# A minibinder on the surface of an amidase

The surface covered by the binder lies on N-acetylmuramoyl-L-alanine amidase from Pseudomonadota. It comprises one helix, neighboring strands and a few loops, with hydrophobic side chains in the middle and charged ones at the edges.

Target sequence: MKKRTQTKRIVVHCSATKAHQTHVDAALIRDWHVNDNGWSDIGYNAVILRDGTIEMGRQEGAAGAHARGYNHDSFAICLVGGMAIDGSAENNFTKDQFESAELYIRGLLHWYQGAEVIGHRDLPGVTKQCPCFDVQPWWSELNEMA

Starting binder, 92 residues: QKKKKEKDKDKIEIIFFELQIKVLNEFLDKKKKFKKEIKLSDEQIKELREIITEIYYEFLDEFKKMGLEDYIEEWSKRFNGLFDKILKVLFN

This is the structural model for those sequences.
Amino acid sequence: MKKRTQTKRIVVHCSATKAHQTHVDAALIRDWHVNDNGWSDIGYNAVILRDGTIEMGRQEGAAGAHARGYNHDSFAICLVGGMAIDGSAENNFTKDQFESAELYIRGLLHWYQGAEVIGHRDLPGVTKQCPCFDVQPWWSELNEMA
Amino acid sequence: QKKKKEKDKDKIEIIFFELQIKVLNEFLDKKKKFKKEIKLSDEQIKELREIITEIYYEFLDEFKKMGLEDYIEEWSKRFNGLFDKILKVLFN
Repeated sequence: MKKRTQTKRIVVHCSATKAHQTHVDAALIRDWHVNDNGWSDIGYNAVILRDGTIEMGRQEGAAGAHARGYNHDSFAICLVGGMAIDGSAENNFTKDQFESAELYIRGLLHWYQGAEVIGHRDLPGVTKQCPCFDVQPWWSELNEMA
Repeated sequence: QKKKKEKDKDKIEIIFFELQIKVLNEFLDKKKKFKKEIKLSDEQIKELREIITEIYYEFLDEFKKMGLEDYIEEWSKRFNGLFDKILKVLFN
């Protein structure tokens, strides 16, 4: 398994699942990625469930499989959700998920000092709506609250 | 010597991420169980302190097992800071 050479970015993804699909967790996503897509492991380094529970994904230090050209220097966090009932992109994440994401990212930044916090769709060349909300304004607002 | 520091950094990274997830999940679980409280009682604060103390001793034990005793002081300070942040964000 490839090792991350440096962590320059924390990239926030979504699972593109509906709000009522509360059973989606790291094990189910791993099953999709390994058994349906033929990957060696889950593509994300961590998964944040609908109730805010944080689960380990791909082995620590290992490069993810979530953003071509950026896996070797990015840490990937997946928030379960992001799809409306009609299949369109929707910011439908829970308060617990946003609280967990904030705390987890702050801990990651303690380790990966200077890393940029962005969404999947903020990467150059990405046309997908993932993670279905604006990560950088969200993160900036949290850091400006005094 | 440079090779040793890189191996120590890898070991610390493993411990830190596992510990971080454990702490956050334990406190999220307690938040759900305390959901009817407007303000934490002294007993609820004591319960949270007991949980963090147990996890702190696991942290110390892991550092000792992996030969990382020289890093204990630095990382104990970071661990204590985490508790304060978790209380603020989860239990305002």

Binder helix 1 runs along the target helix from W111, past Y104 and L103, to the acidic E99 and D96, and also meets target strand residues I54 and M56. Binder helix 3 supplies a second row of contacts.

All structures and binding effects here are computed, and none has been checked by experiment. Each step makes replacements in the incumbent, the best design so far.

## 1. E13D and F16M

Binder E13 forms a salt bridge with target R4, hydrogen bonds to Y112 and touches W111. Binder F16 rests on target G107 and W111. Replacing both is predicted to be severely damaging, and no reliable pose emerges. The shorter aspartate may miss its partners, and methionine lacks an aromatic face, but their effects cannot be separated.

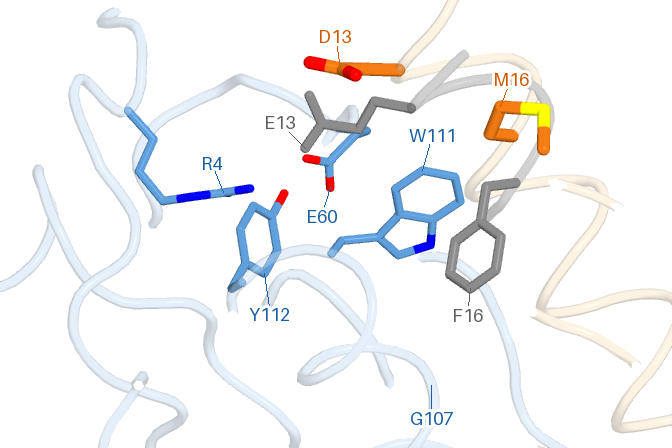
E13D and F16M near target R4, G107, W111 and Y112, with old side chains gray, new ones orange and target residues blue. In every panel, a dashed line is a polar contact in that particular model; some don't hold up in repeat predictions, and the text doesn't count them.

## 2. K32N, I86P and L90I

Binder K32 pairs with target D51, while binder I86 and L90 lie against target L103, with L90 also reaching E99. The variant is inferior by the score. Its placement is uncertain, but plausible causes include the lost positive charge and a proline interrupting the backbone hydrogen bonds of helix 3.

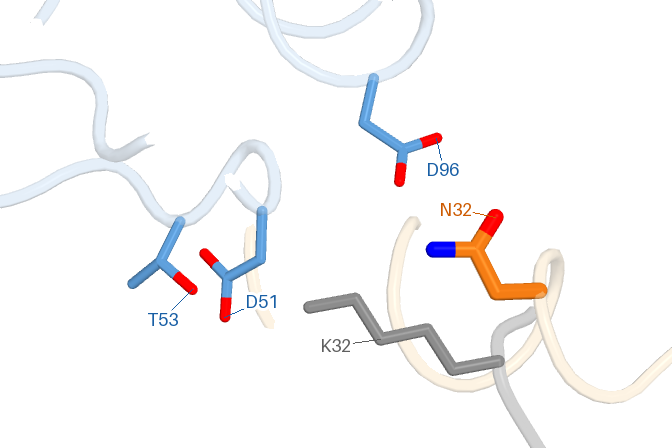
K32N beside target D51, T53 and D96.

## 3. D10E, I14D and K32R

Binder D10 and K32 form salt bridges with target K3 and D51, respectively, and binder I14 touches target E60. The set is predicted to be advantageous and enters the incumbent.

E10 keeps its salt bridge, and D14 has no lasting contact. R32 pairs with target D96 and E99 and hydrogen bonds to S100 and the D96 backbone, while binder L28 settles on target E99 and L103. Arginine can engage several acceptors at once, which may explain the gain, although it is not tested alone.

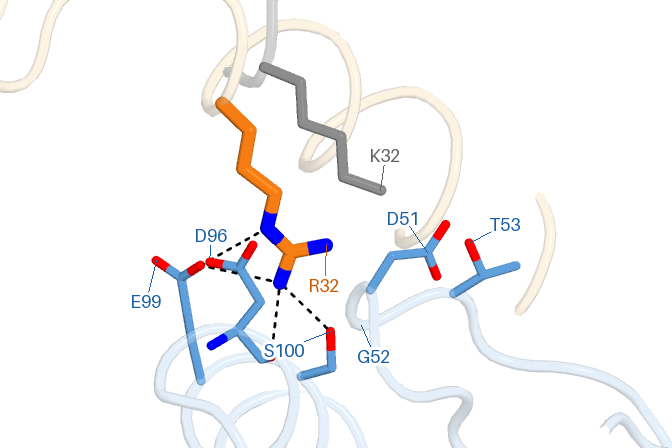
K32R among target D51, D96, E99 and S100.

## 4. F17I, N25H and L28R

Binder F17 touches target E60, N25 hydrogen bonds to the backbone of target I54, and L28 covers target E99, S100 and L103. These replacements are predicted to destabilize the complex greatly. With no dependable pose, one can only infer that histidine fits the backbone bond poorly, that arginine disrupts the leucine's packing, or that the aromatic ring is missed.

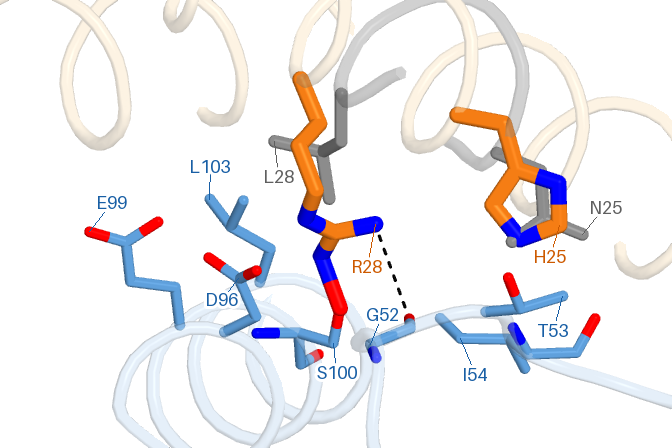
L28R and N25H near target I54, E99, S100 and L103.

## 5. F17E and W75E

Two binder aromatics become acids: F17, against target E60, and W75, against target W111. The pair is predicted to be damaging. E17 gains a salt bridge with target R4 and a hydrogen bond to Y112, while E75 only grazes W111. The new polar bonds probably do not repay the loss of hydrophobic surface.

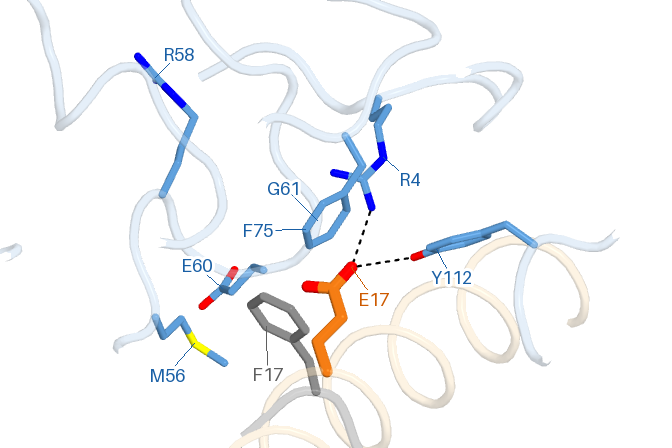
F17E with target R4, E60 and Y112.

## 6. E13R and F91I

In the incumbent, binder E13 touches target W111 and sits near the like-charged E60. Binder F91 has no persistent target contact. The variant is superior by the score, and both replacements carry forward. R13 lies against target E60 and W111, and I91 stays off the interface. Relief of charge repulsion is a likely reason, though I91 could act within the binder.

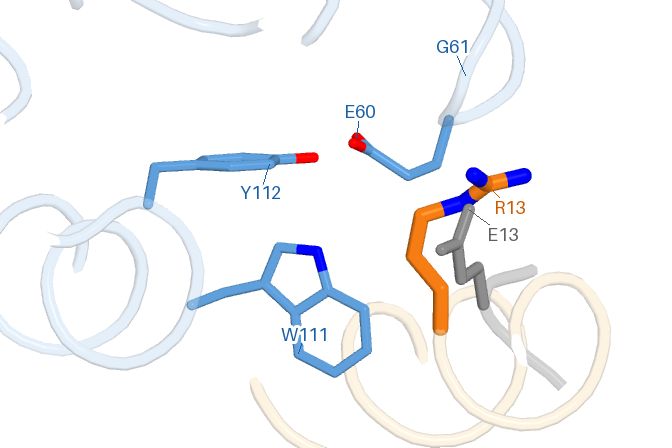
E13R beside target E60 and W111.

## 7. I21A, K85I and L90V

Binder I21 contacts target I54, M56 and Y104; K85 brushes target H110; and L90 rests on target L103. Together the replacements are predicted to stabilize the complex, giving a new incumbent.

A21 retains only M56 and V90 scarcely reaches L103, but I85 lies against target R106 and H110. Charged and polar residues also offer nonpolar surface, and covering it may outweigh the losses. The individual contributions remain unresolved.

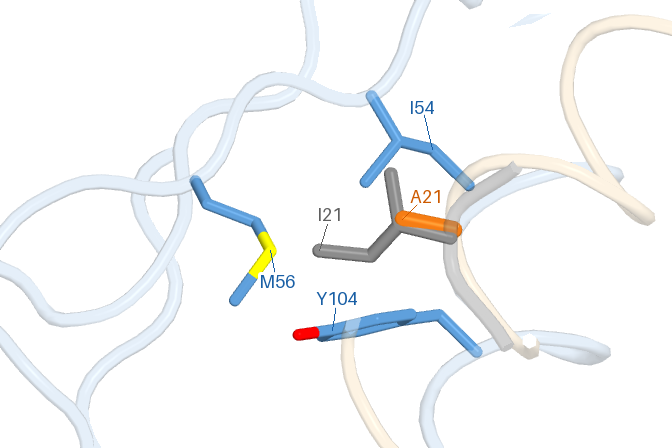
I21A facing target I54, M56 and Y104.

## 8. R13S and N25R

Binder R13 touches target E60 and W111, and binder N25 bonds to the target I54 backbone. The result is far inferior by the score and has no trustworthy pose. Serine probably lacks the reach of R13, while arginine may be too long for the bond that N25 makes.

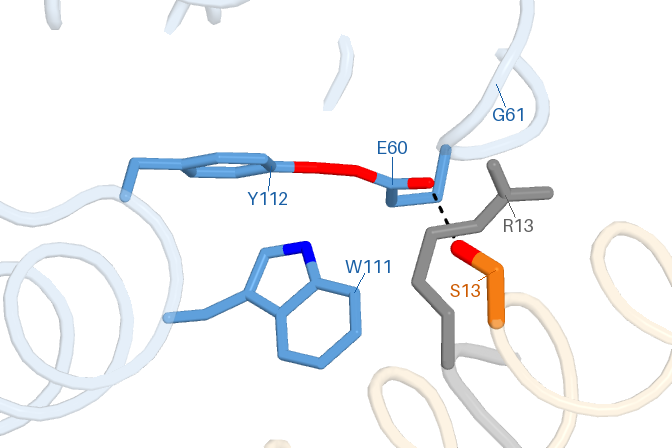
R13S near target E60 and W111.

## 9. Q20H and L28P

Binder Q20 touches target Y104 and G107 and hydrogen bonds to the Y104 backbone. Binder L28 covers target E99, S100 and L103. The pair is predicted to be strongly damaging.

H20 preserves the glutamine's contacts and adds a bond to the target L103 backbone. P28 loses touch with the target, and nearby binder K31 and R32 lose polar contacts, suggesting that proline distorts this part of helix 1.

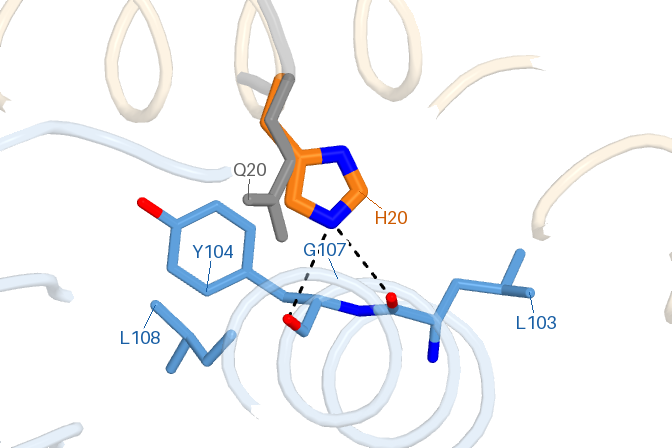
Q20H against target L103, Y104 and G107.

## 10. K9Q, Q20H and R78Q

Binder K9 has no stable contact, Q20 sits on target Y104 and G107, and R78 touches target W111 while bonding through its own backbone to H110. The set is predicted to be tolerated, with essentially no change, so the incumbent stays. H20 and Q78 keep the backbone bonds, and Q78 adds a side-chain bond to H110. This tolerance of histidine points to L28P as the main problem in step 9.

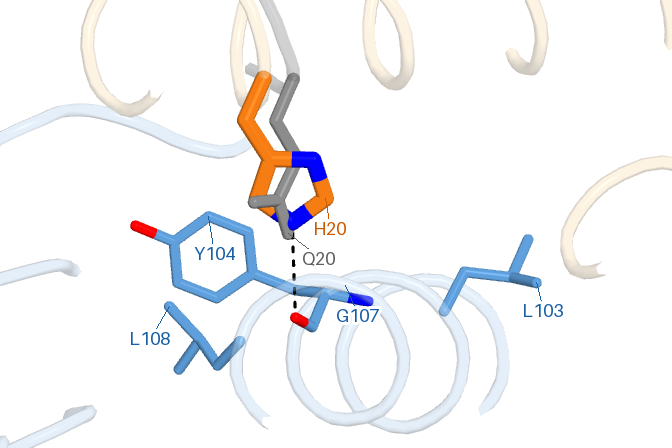
Q20H with target Y104, G107 and L108.

## 11. F16M, I85L and I86D

Binder F16 contacts target H110 and W111, I85 contacts target R106 and H110, and I86 skims target L103. A large destabilization of the complex is predicted. M16 and L85 both lose H110, and the backbone bonds involving binder Q20 and R78 disappear. Placing the charge of D86 beside a hydrophobic patch may also be costly.

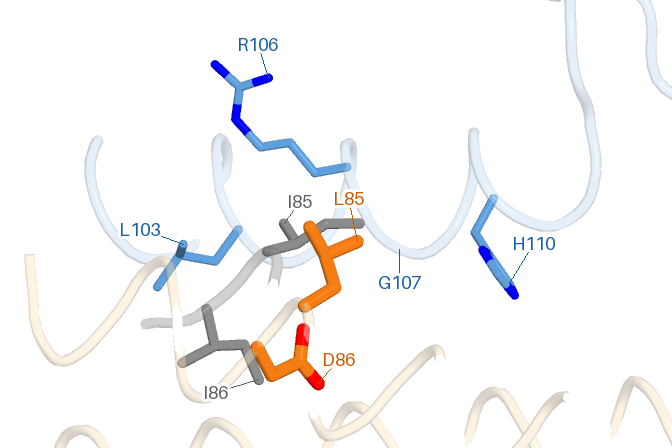
I85L and I86D near target L103, R106 and H110.

## 12. F16N, Y57K and V89T

Binder F16 rests on target H110 and W111, V89 rests on target L103, and Y57, in binder helix 2, has no regular target partner. The variant is about level by the score and is not adopted. N16 still touches W111, and T89 keeps L103 while adding target R106. Position 16 apparently does not require a ring, and threonine probably serves because it resembles valine in shape.

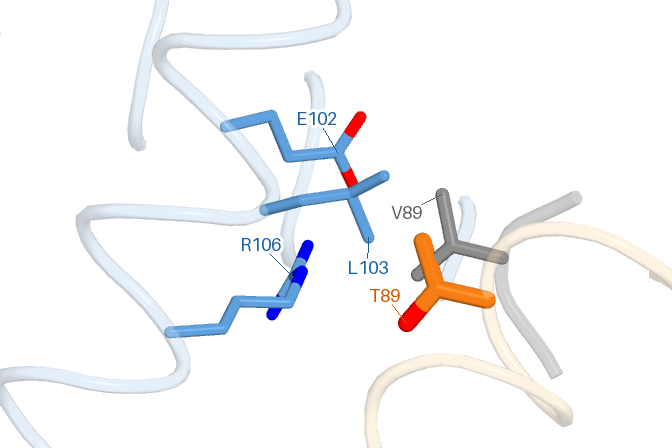
V89T beside target E102, L103 and R106.

## 13. F17L and L24W

Binder F17 now nestles among target E60, L108, W111 and Y112, and binder L24 among target I54, L103 and Y104. Changing both is predicted to be highly damaging. L17 loses the two aromatic partners. W24 reaches target E99 and S100, while binder L28 loses its contacts there and with L103, so the bulky ring may be crowding out its neighbor.

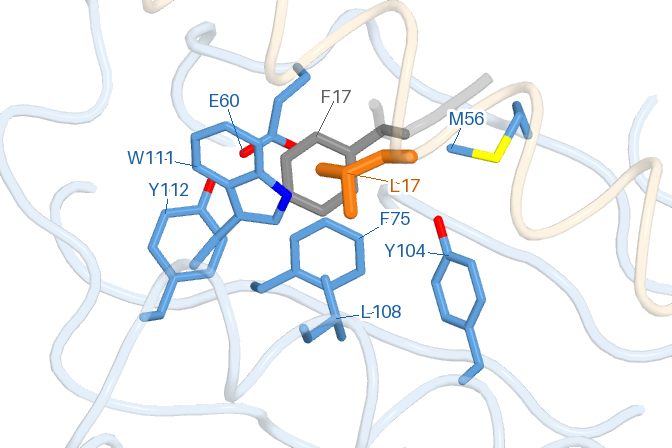
F17L among target E60, L108, W111 and Y112.

## 14. F16N and F79M

Binder F16 touches target H110 and W111, whereas F79 makes no sustained target contact. The pair is predicted to be advantageous and joins the incumbent.

N16 and M79 both contact target W111, binder Q20 gains a hydrogen bond to it, and binder L82 meets target G107. Since the set containing F16N in step 12 is neutral, flexible methionine may supply the gain, alone or by using room that the smaller asparagine leaves.

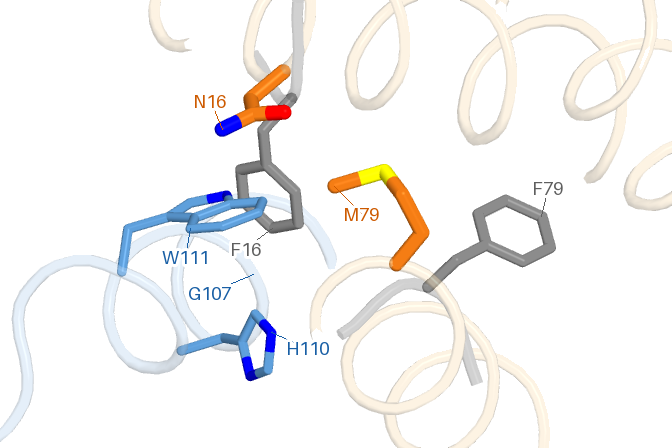
F16N and F79M around target G107, H110 and W111.

## 15. F59Y, W75R and V89A

Of these binder residues, only V89 consistently touches the target, at L103. The variant is far inferior by the score. The pose shifts, none of the new residues holds a target contact, and binder Q20 loses both its hydrogen bonds. Alanine may be too small to reach L103, but direct contacts do not explain any part played by the other two replacements.

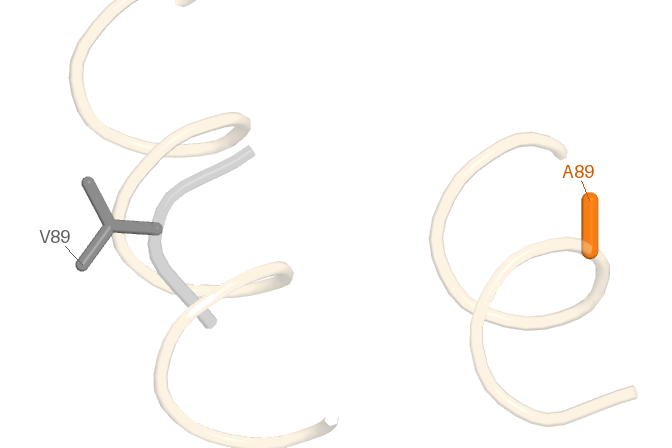
V89A with the old binder laid onto the new pose and no target residue close enough to draw.

## 16. F17E and I86L

Binder F17 contacts target E60, L108, W111 and Y112, and I86 lightly touches target L103. The replacements are predicted to destabilize the complex. L86 sits more fully on L103, and E17 again bonds to target R4 and Y112, but binder R13 leaves target E60 and approaches the like-charged R4. As in step 5, glutamate seems a poor substitute for the ring.

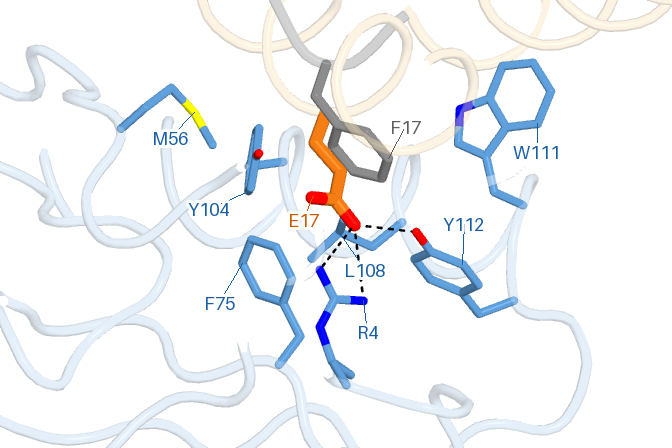
F17E near target R4, F75, Y104 and Y112.

## What this target wants from a binder

The best design is the incumbent from step 14, far superior to the start by the score and with a confidently predicted interface. It carries D10E, E13R, I14D, F16N, I21A, K32R, F79M, K85I, L90V and F91I.

Final sequence: QKKKKEKDKEKIRDINFELQAKVLNEFLDKKRKFKKEIKLSDEQIKELREIITEIYYEFLDEFKKMGLEDYIEEWSKRMNGLFDIILKVVIN

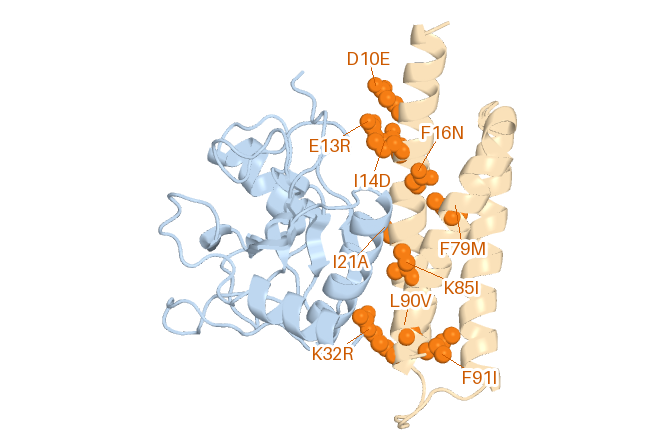
The final complex, with the target pale blue, the binder pale orange and side chains that differ from the start as orange spheres.

Because replacements come in groups, preferences at single positions are inferences. Along helix 1, the predictions favor a hydrophobic middle: phenylalanine at 17 against target L108, W111 and Y112, and leucines at 24 and 28 around target L103. Alanine suffices at 21. Binder Q20 and N25 supply hydrogen bonds to the target backbone, with histidine apparently acceptable at 20.

At the edges, the predictions favor complementary charge: an acid at 10 for target K3, arginine at 13 beside target E60, and K31 and R32 facing the target's acidic D96 and E99 patch. On helix 3 they favor nonpolar cover for the target helix from M79, L82, I85 and a valine-sized residue at 89, with binder N16 joining M79 at target W111.

The predictions disfavor designs that put proline in the contacting helices, acids at 17 or 86, or bulky residues at 24 or 25, and those that shorten 13 or trim 89 to alanine. New polar bonds do not guarantee better predicted binding when they come at the expense of hydrophobic packing.